The target is alpha-ribazole phosphatase from Saccharophagus degradans, or possibly one domain of it.

Target sequence: MLYFIRHTQIKLTEGTCYGRLDIPLAGSYFEERALVKARLARLLGDTPAEQIEFHTSPLGRCEALAQYLAVGEAISADDRLLEMNFGDWEGKSWAEIPVAEVDAWAKDTAHYVVPNGESYRDVESRCANFLLELASDKTHVIVTHAGVIKACIKLIKKQSLKQVLKMHIGFGEIISL

Starting binder, a 63-residue minibinder: MSPLSKEAVKEAKEYLRTVFEDPESYANSLKILDRVFKEDPNLTAEEALKKFRARWARETVQG

The predicted pose of the binder on its target:
């Protein structure tokens, strides 16, 4: 079983582009993490702890939640679980980014490489590598970002990019695959 | 809807057709644009497209 978990709400000025920026958690974190833990416990049921492996994006918003959920068990931080690198766009308002660049990205989201960043195909490639290395006889709990979860759904369920990009994945949502 | 609002909606839709050439992608873009105009019906096309880009990015790729 694979359980993908999006980090909880963040403290962010609305309309800011981010991916690799280490954005702090919102004040609702303590309430949200408790709800995630309760839902994860129901999904895991009686699964023995030695059968469960915890993986996280190394960004603080993911790592904090993973540490809380693992309850002292070992956690693997993995750079392949980082959100899309938005490069030169990071920290800018979407309104400040050149219209031509945003529209080129929207026109070909798969292959457009953000300046000093990555394309969505780059995200898919590192996610595919990560999935191939997972032990098939274990349950994996993976705390990461919406863009990564969509890439993993695309790869596992063999869906099109257009199908996954329009999915909504809420903060603290658990996707069972 | 006023004639000016109808003109803004038409202009914004025509522009998004040039960005989203794939029919499914264009249809999805129109759903987002409709929400932008529903929240603020008196936007110009330019204002609506600016709000559209931020919302589209949030809903599609950025978590």
């Amino acid at each position: 079983m694979l359980y993908f978990i999006r980090h909880t709400q963040i403290k962010l000025t609305e309309g800011t582009c981010y991916g690799r920026l280490d954005i702090p958690l919102a004040g609702s974190y303590f309430e949200e993490r408790a709800l995630v833990k309760a839902r994860l416990a129901r999904l895991l049921g009686d699964t023995p702890a030695e059968q469960i492996e915890f993986h996280t994006s190394p960004l603080g918003r993911c790592e904090a939640l993973a540490q809380y959920l693992a309850v002292g068990e070992a956690i693997s931080a993995d750079d392949r679980l980082l959100e899309m690198n938005f490069g030169d766009w990071e920290g800018k308002s979407w309104a400040e980014i050149p219209v031509a660049e945003v529209d080129a990205w929207a026109k070909d989201t798969a292959h457009y490489v953000v300046p000093n960043g990555e394309s969505y195909r780059d995200v898919e490639s590192r996610c595919a590598n990560f999935l191939l290395e997972l032990a098939s006889d274990k349950t994996h709990v993976i705390v990461t970002h919406a863009g990564v979860i969509k890439a993993c759904i695309k790869l596992i369920k063999k869906q099109s990019l257009k199908q996954v990009l329009k999915m909504h994945i809420g903060f603290g949502e658990i996707i069972s695959l | 809807m006023s004639p000016l609002s109808k003109e803004a909606v038409k202009e914004a839709k025509e522009y998004l057709r040039t960005v989203f050439e794939d029919p499914e992608s264009y249809a999805n873009s129109l759903k987002i644009l409709d929400r932008v105009f529903k929240e603020d019906p008196n936007l110009t096309a330019e204002e609506a497209l600016k709000k559209f880009r931020a919302r589209w990015a949030r809903e599609t790729v950025q978590g």

The site combines a helical surface, running from target W94 to K107, with a pocket near target R6 and Y18, flanked by target K150, K162 and K166. Each design edits the baseline, the best binder so far. All structures and effects described here come from prediction and may not reflect real binding.

## Design 1: E21D

Binder E21, in the loop after helix 1, forms a salt bridge with target K107. The predicted verdict on E21D is essentially unchanged binding. Aspartate keeps the bridge, so charge seems to matter more than reach. The starting binder remains the baseline.

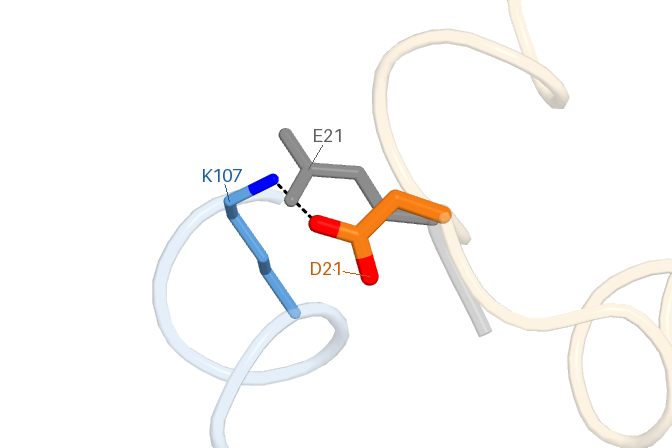
E21D beside target K107, with the old side chain gray, the new one orange and the target blue. Throughout, dashed lines are the polar contacts of just the one model drawn; a bond that most other predictions lack is treated as absent in the text.

## Design 2: K50Y+E59M

In binder helix 3, K50 has no steady target contact, while E59 hydrogen-bonds through its backbone to target K150. Under K50Y+E59M, the modelled interface becomes weaker, and the baseline stays. Y50 reaches target A95 and V99, and M59 keeps the backbone bond, but binder V19 loses target D103 and binder G63 loses target R6. The binder may shift slightly, though neither edit can be singled out.

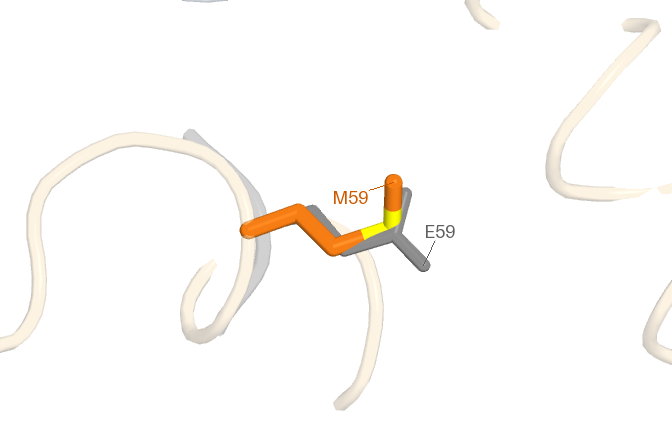
E59M, with no target residue near enough to draw.

## Design 3: F20V+K50L

Binder F20, in the first loop, rests on target A106, while K50 has no regular partner. Given F20V+K50L, the binder is expected to bind far worse, so the pair is dropped. No reliable pose emerges. Losing the aromatic ring could remove support for the loop, but K50L may also contribute.

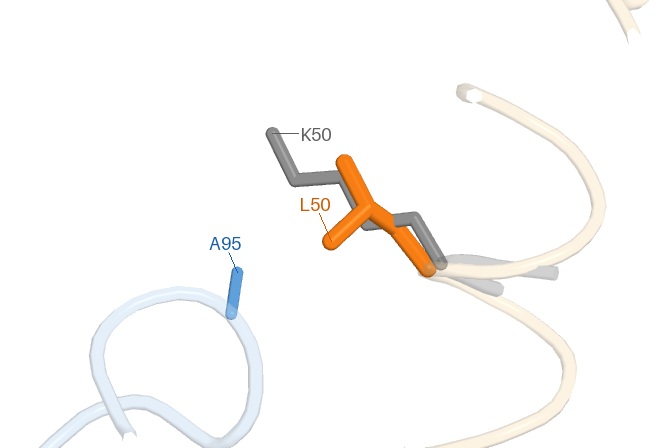
K50L near target A95.

## Design 4: V61D+Q62F

At the end of binder helix 3, V61 touches target W105. The next residue, Q62, contacts target C17, Y18 and W94, hydrogen-bonding to the last two. The computed verdict on V61D+Q62F is little change in binding, and the baseline stands.

D61 now pairs with target R6 and hydrogen-bonds to target H168 and the I169 backbone. F62 lies among target M84, F86, W105, Y120, G147 and L165. The tail apparently trades one polar and greasy arrangement for another of similar value.

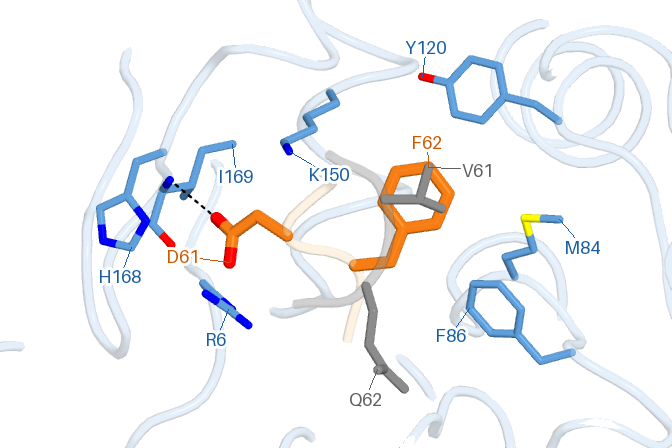
V61D+Q62F among target R6, M84, F86, Y120, H168 and I169.

## Design 5: V19Q

Binder V19, in helix 1, leans on target D103. Under V19Q, the interface is predicted to weaken, and valine is kept. The pose becomes uncertain, perhaps because a longer, polar side chain fits poorly where a compact one sat.

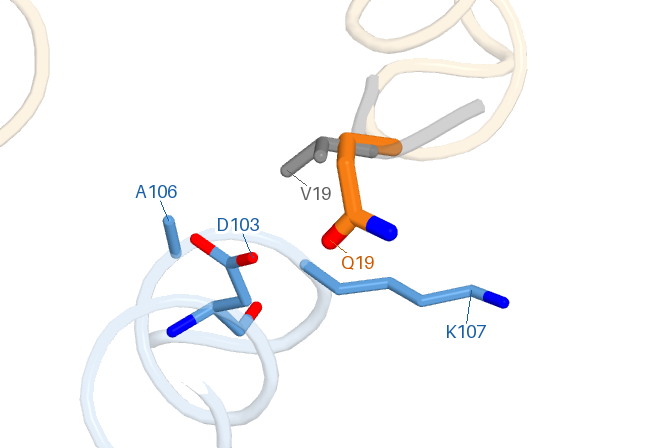
V19Q near target D103, A106 and K107.

## Design 6: R53M+A57I

In binder helix 3, R53 lies across target V99 and V102 and forms a salt bridge with target D103. Binder A57 meets target W94 and W105. With R53M+A57I, predicted binding is far worse, and neither edit is kept. The binder has no dependable placement. Methionine cannot supply the charge and isoleucine may crowd the tryptophans, so either could be responsible.

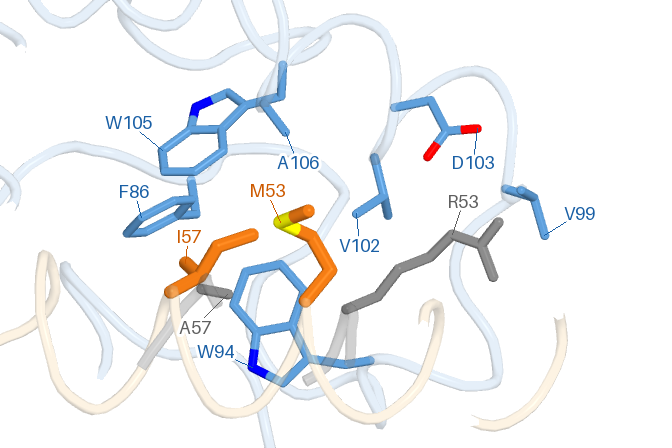
R53M+A57I facing target W94, V99, V102, D103 and W105.

## Design 7: F20I+E59R

Binder F20 contacts target A106, and the backbone of binder E59 bonds to target K150. The verdict on F20I+E59R is a large predicted loss of binding, leaving the baseline in place. No convincing complex forms. This fits a need for the ring at position 20, although placing arginine near a target lysine could also hurt.

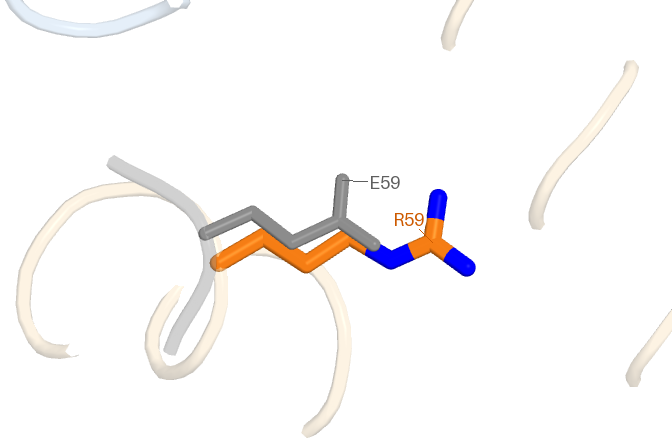
E59R, with no target residue in drawing range.

## Design 8: K50R+V61I

Binder K50 lacks a steady contact, and V61 touches only target W105. Under K50R+V61I, the modelled interface becomes stronger, and this design becomes the baseline.

R50 reaches target A95. I61 settles among target M84, F86, W105, T109, Y120 and L165, with a backbone hydrogen bond to target G147. Better filling of this hydrophobic pocket is a plausible reason, but the two edits' contributions cannot be separated.

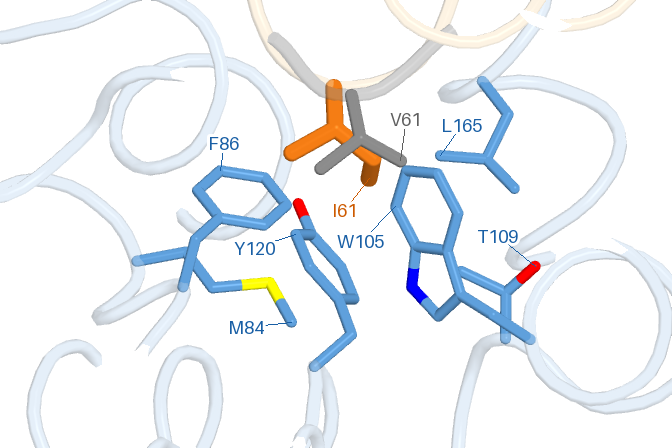
V61I surrounded by target M84, F86, W105, T109, Y120 and L165.

## Design 9: N28L+A57T

Binder N28, in helix 2, only grazes target K166, while A57 sits against target W94 and W105. Given N28L+A57T, the binder will likely bind far worse, so the baseline holds. Its position is no longer well defined. As in design 6, a branched residue at 57 may be too bulky, though leucine's part is unknown.

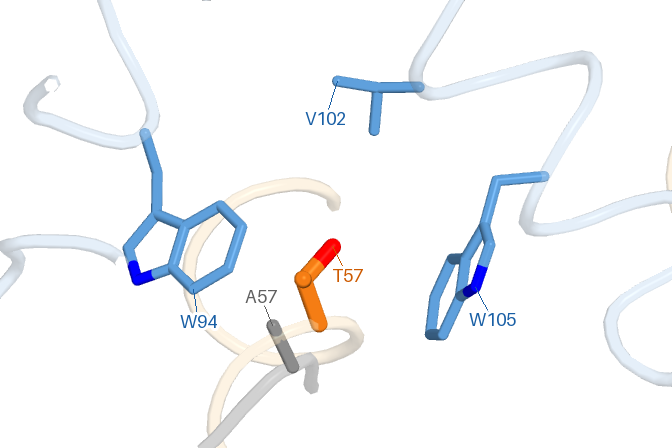
A57T beside target W94, V102 and W105.

## Design 10: N28F

This edit changes only binder N28, with its glancing contact to target K166. The predicted verdict on N28F is greatly improved binding, and it joins K50R+V61I in the baseline.

F28 and binder E24 both now pack against target K166. Farther away, binder G63 gains backbone hydrogen bonds to target H7 and E83, while I61 loses target F86. A flat ring suits lysine's hydrocarbon stem and may steady the whole binder.

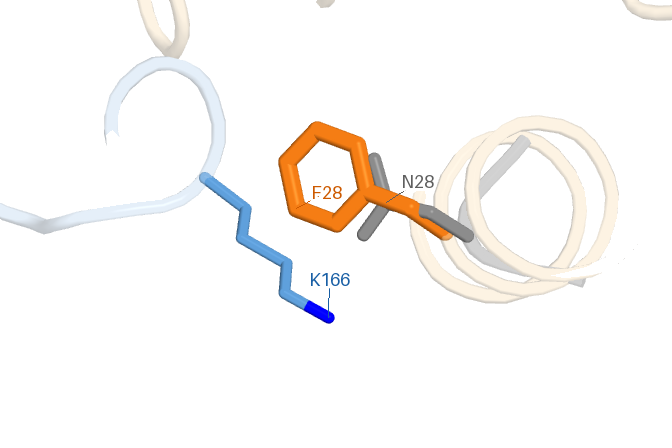
N28F next to target K166.

## Design 11: F28W+G63Y

Binder F28 lies against target K166. G63, the binder's last residue, makes backbone hydrogen bonds to target R6, H7, E83 and A146. Under F28W+G63Y, the computed interface weakens, and both edits are discarded.

W28 still meets target K166. Y63 gives up glycine's bonds for contacts with target T16, C17, Y18, E83, F86 and W94. Binder E59 loses target K150, and I61 loses target T109 and Y120. A displaced tail could explain the decline, but W28 is not tested alone.

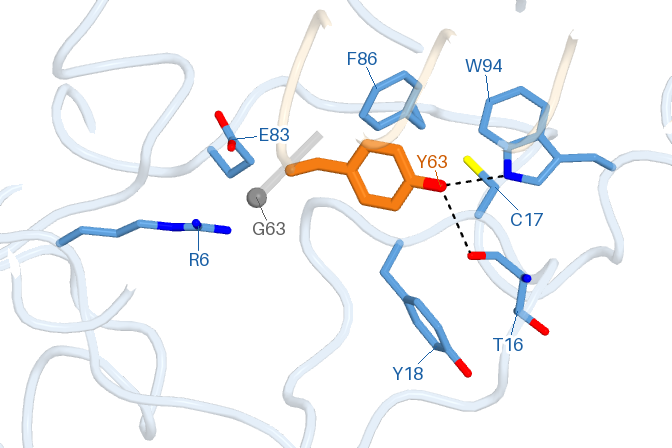
G63Y among target R6, T16, C17, Y18, E83, F86 and W94.

## Design 12: W56F+A57V

In binder helix 3, W56 covers target W105 and A106, and A57 adjoins target W94 and W105. With W56F+A57V, the binder is expected to bind worse, so the baseline is retained. Both positions keep their partners and V57 adds target F86, but binder Q62 loses target W94, and I61 swaps target T109 for F86. Reshaping this face may nudge the tail aside.

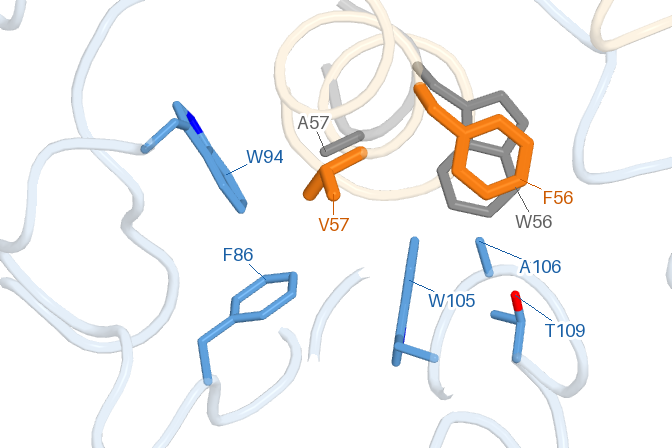
W56F+A57V against target F86, W94, W105, A106 and T109.

## Design 13: A54I

Binder A54, also in helix 3, touches target W94. The modelled verdict on A54I is reduced binding, and alanine stays. Isoleucine meets the same tryptophan, while binder G63 loses its backbone bond to target A146. The extra bulk probably keeps the helix from seating as closely.

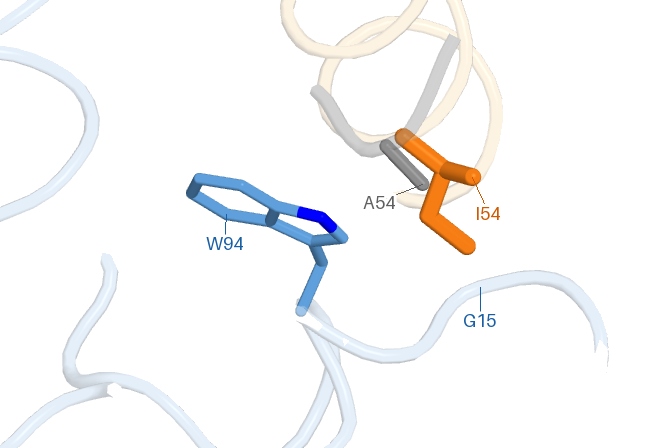
A54I near target G15 and W94.

## Design 14: P3A+E21D

Binder P3, early in helix 1, has no lasting target contact, and E21 pairs with target K107. Under P3A+E21D, the predicted interface is about as strong as before, and the baseline is unchanged. A3 also finds no partner and D21 preserves the bridge, which likely explains the tie.

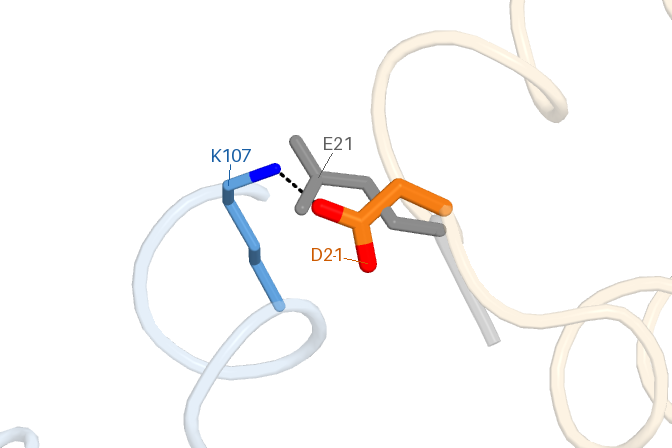
E21D alongside target K107.

## Design 15: E21D+I61Y

Binder E21 bridges to target K107. Binder I61 contacts target W105, T109, Y120 and L165 and bonds to the target G147 backbone. Given E21D+I61Y, the binder will likely bind far worse, and the pair is set aside.

Y61 picks up target M84 and F86 but loses T109, L165 and the backbone bond, and D21 loses its bridge. Since E21D was tolerated before, tyrosine is the likelier cause, perhaps being too large for the pocket in this arrangement.

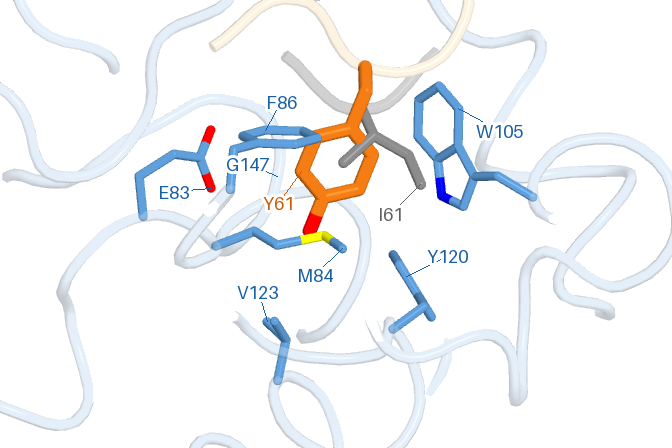
I61Y among target M84, F86, W105, Y120 and G147.

## Design 16: F28Y+G63A

Binder F28 rests on target K166, and the G63 backbone bonds to target R6, H7, E83 and A146. The verdict on F28Y+G63A is sharply reduced predicted binding, so neither edit is adopted.

Y28 still touches target K166, but A63 has no steady contact. Binder E24 also loses its packing against target K166, and E59 its bond to target K150. The terminus may need glycine's small size or flexibility, although the added hydroxyl at 28 could share the blame.

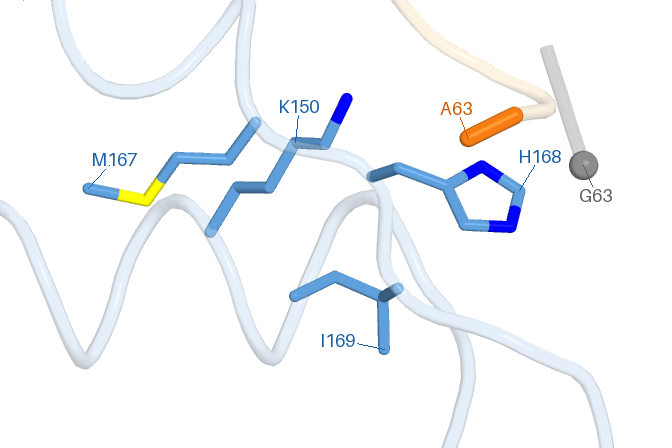
G63A near target K150, M167, H168 and I169, with the old binder laid onto the new pose.

## What the target asks of a binder

The best is design 10, carrying N28F+K50R+V61I. It has a confidently modelled interface and is predicted to bind far better than the start.

Final binder: MSPLSKEAVKEAKEYLRTVFEDPESYAFSLKILDRVFKEDPNLTAEEALRKFRARWARETIQG

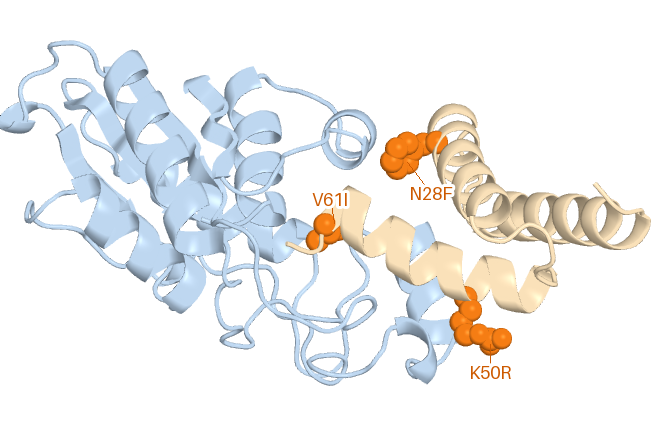
The final complex, with the target pale blue, the binder pale orange and the changed side chains as orange spheres.

The predictions favor phenylalanine at binder 28 against target K166, the clearest single gain. They also favor isoleucine at 61 in the pocket around target W105, Y120 and L165, together with arginine at 50. Along helix 3, they favor small residues at 54 and 57, with W56 against target W105 and R53 paired with target D103. In the tail, glycine at 63 accompanies a network of backbone bonds.

Near the first loop, the preferred binder residues are compact V19, aromatic F20 and either acid at 21 facing target K107. Acidic binder D22 and E24 meet target K162 and K166, though neither was varied.

The predictions argue against glutamine at 19, isoleucine at 54 and probably tyrosine at 61. Branched residues at 20 or 57 and any side chain at 63 also look unfavorable, but that evidence comes only from paired edits.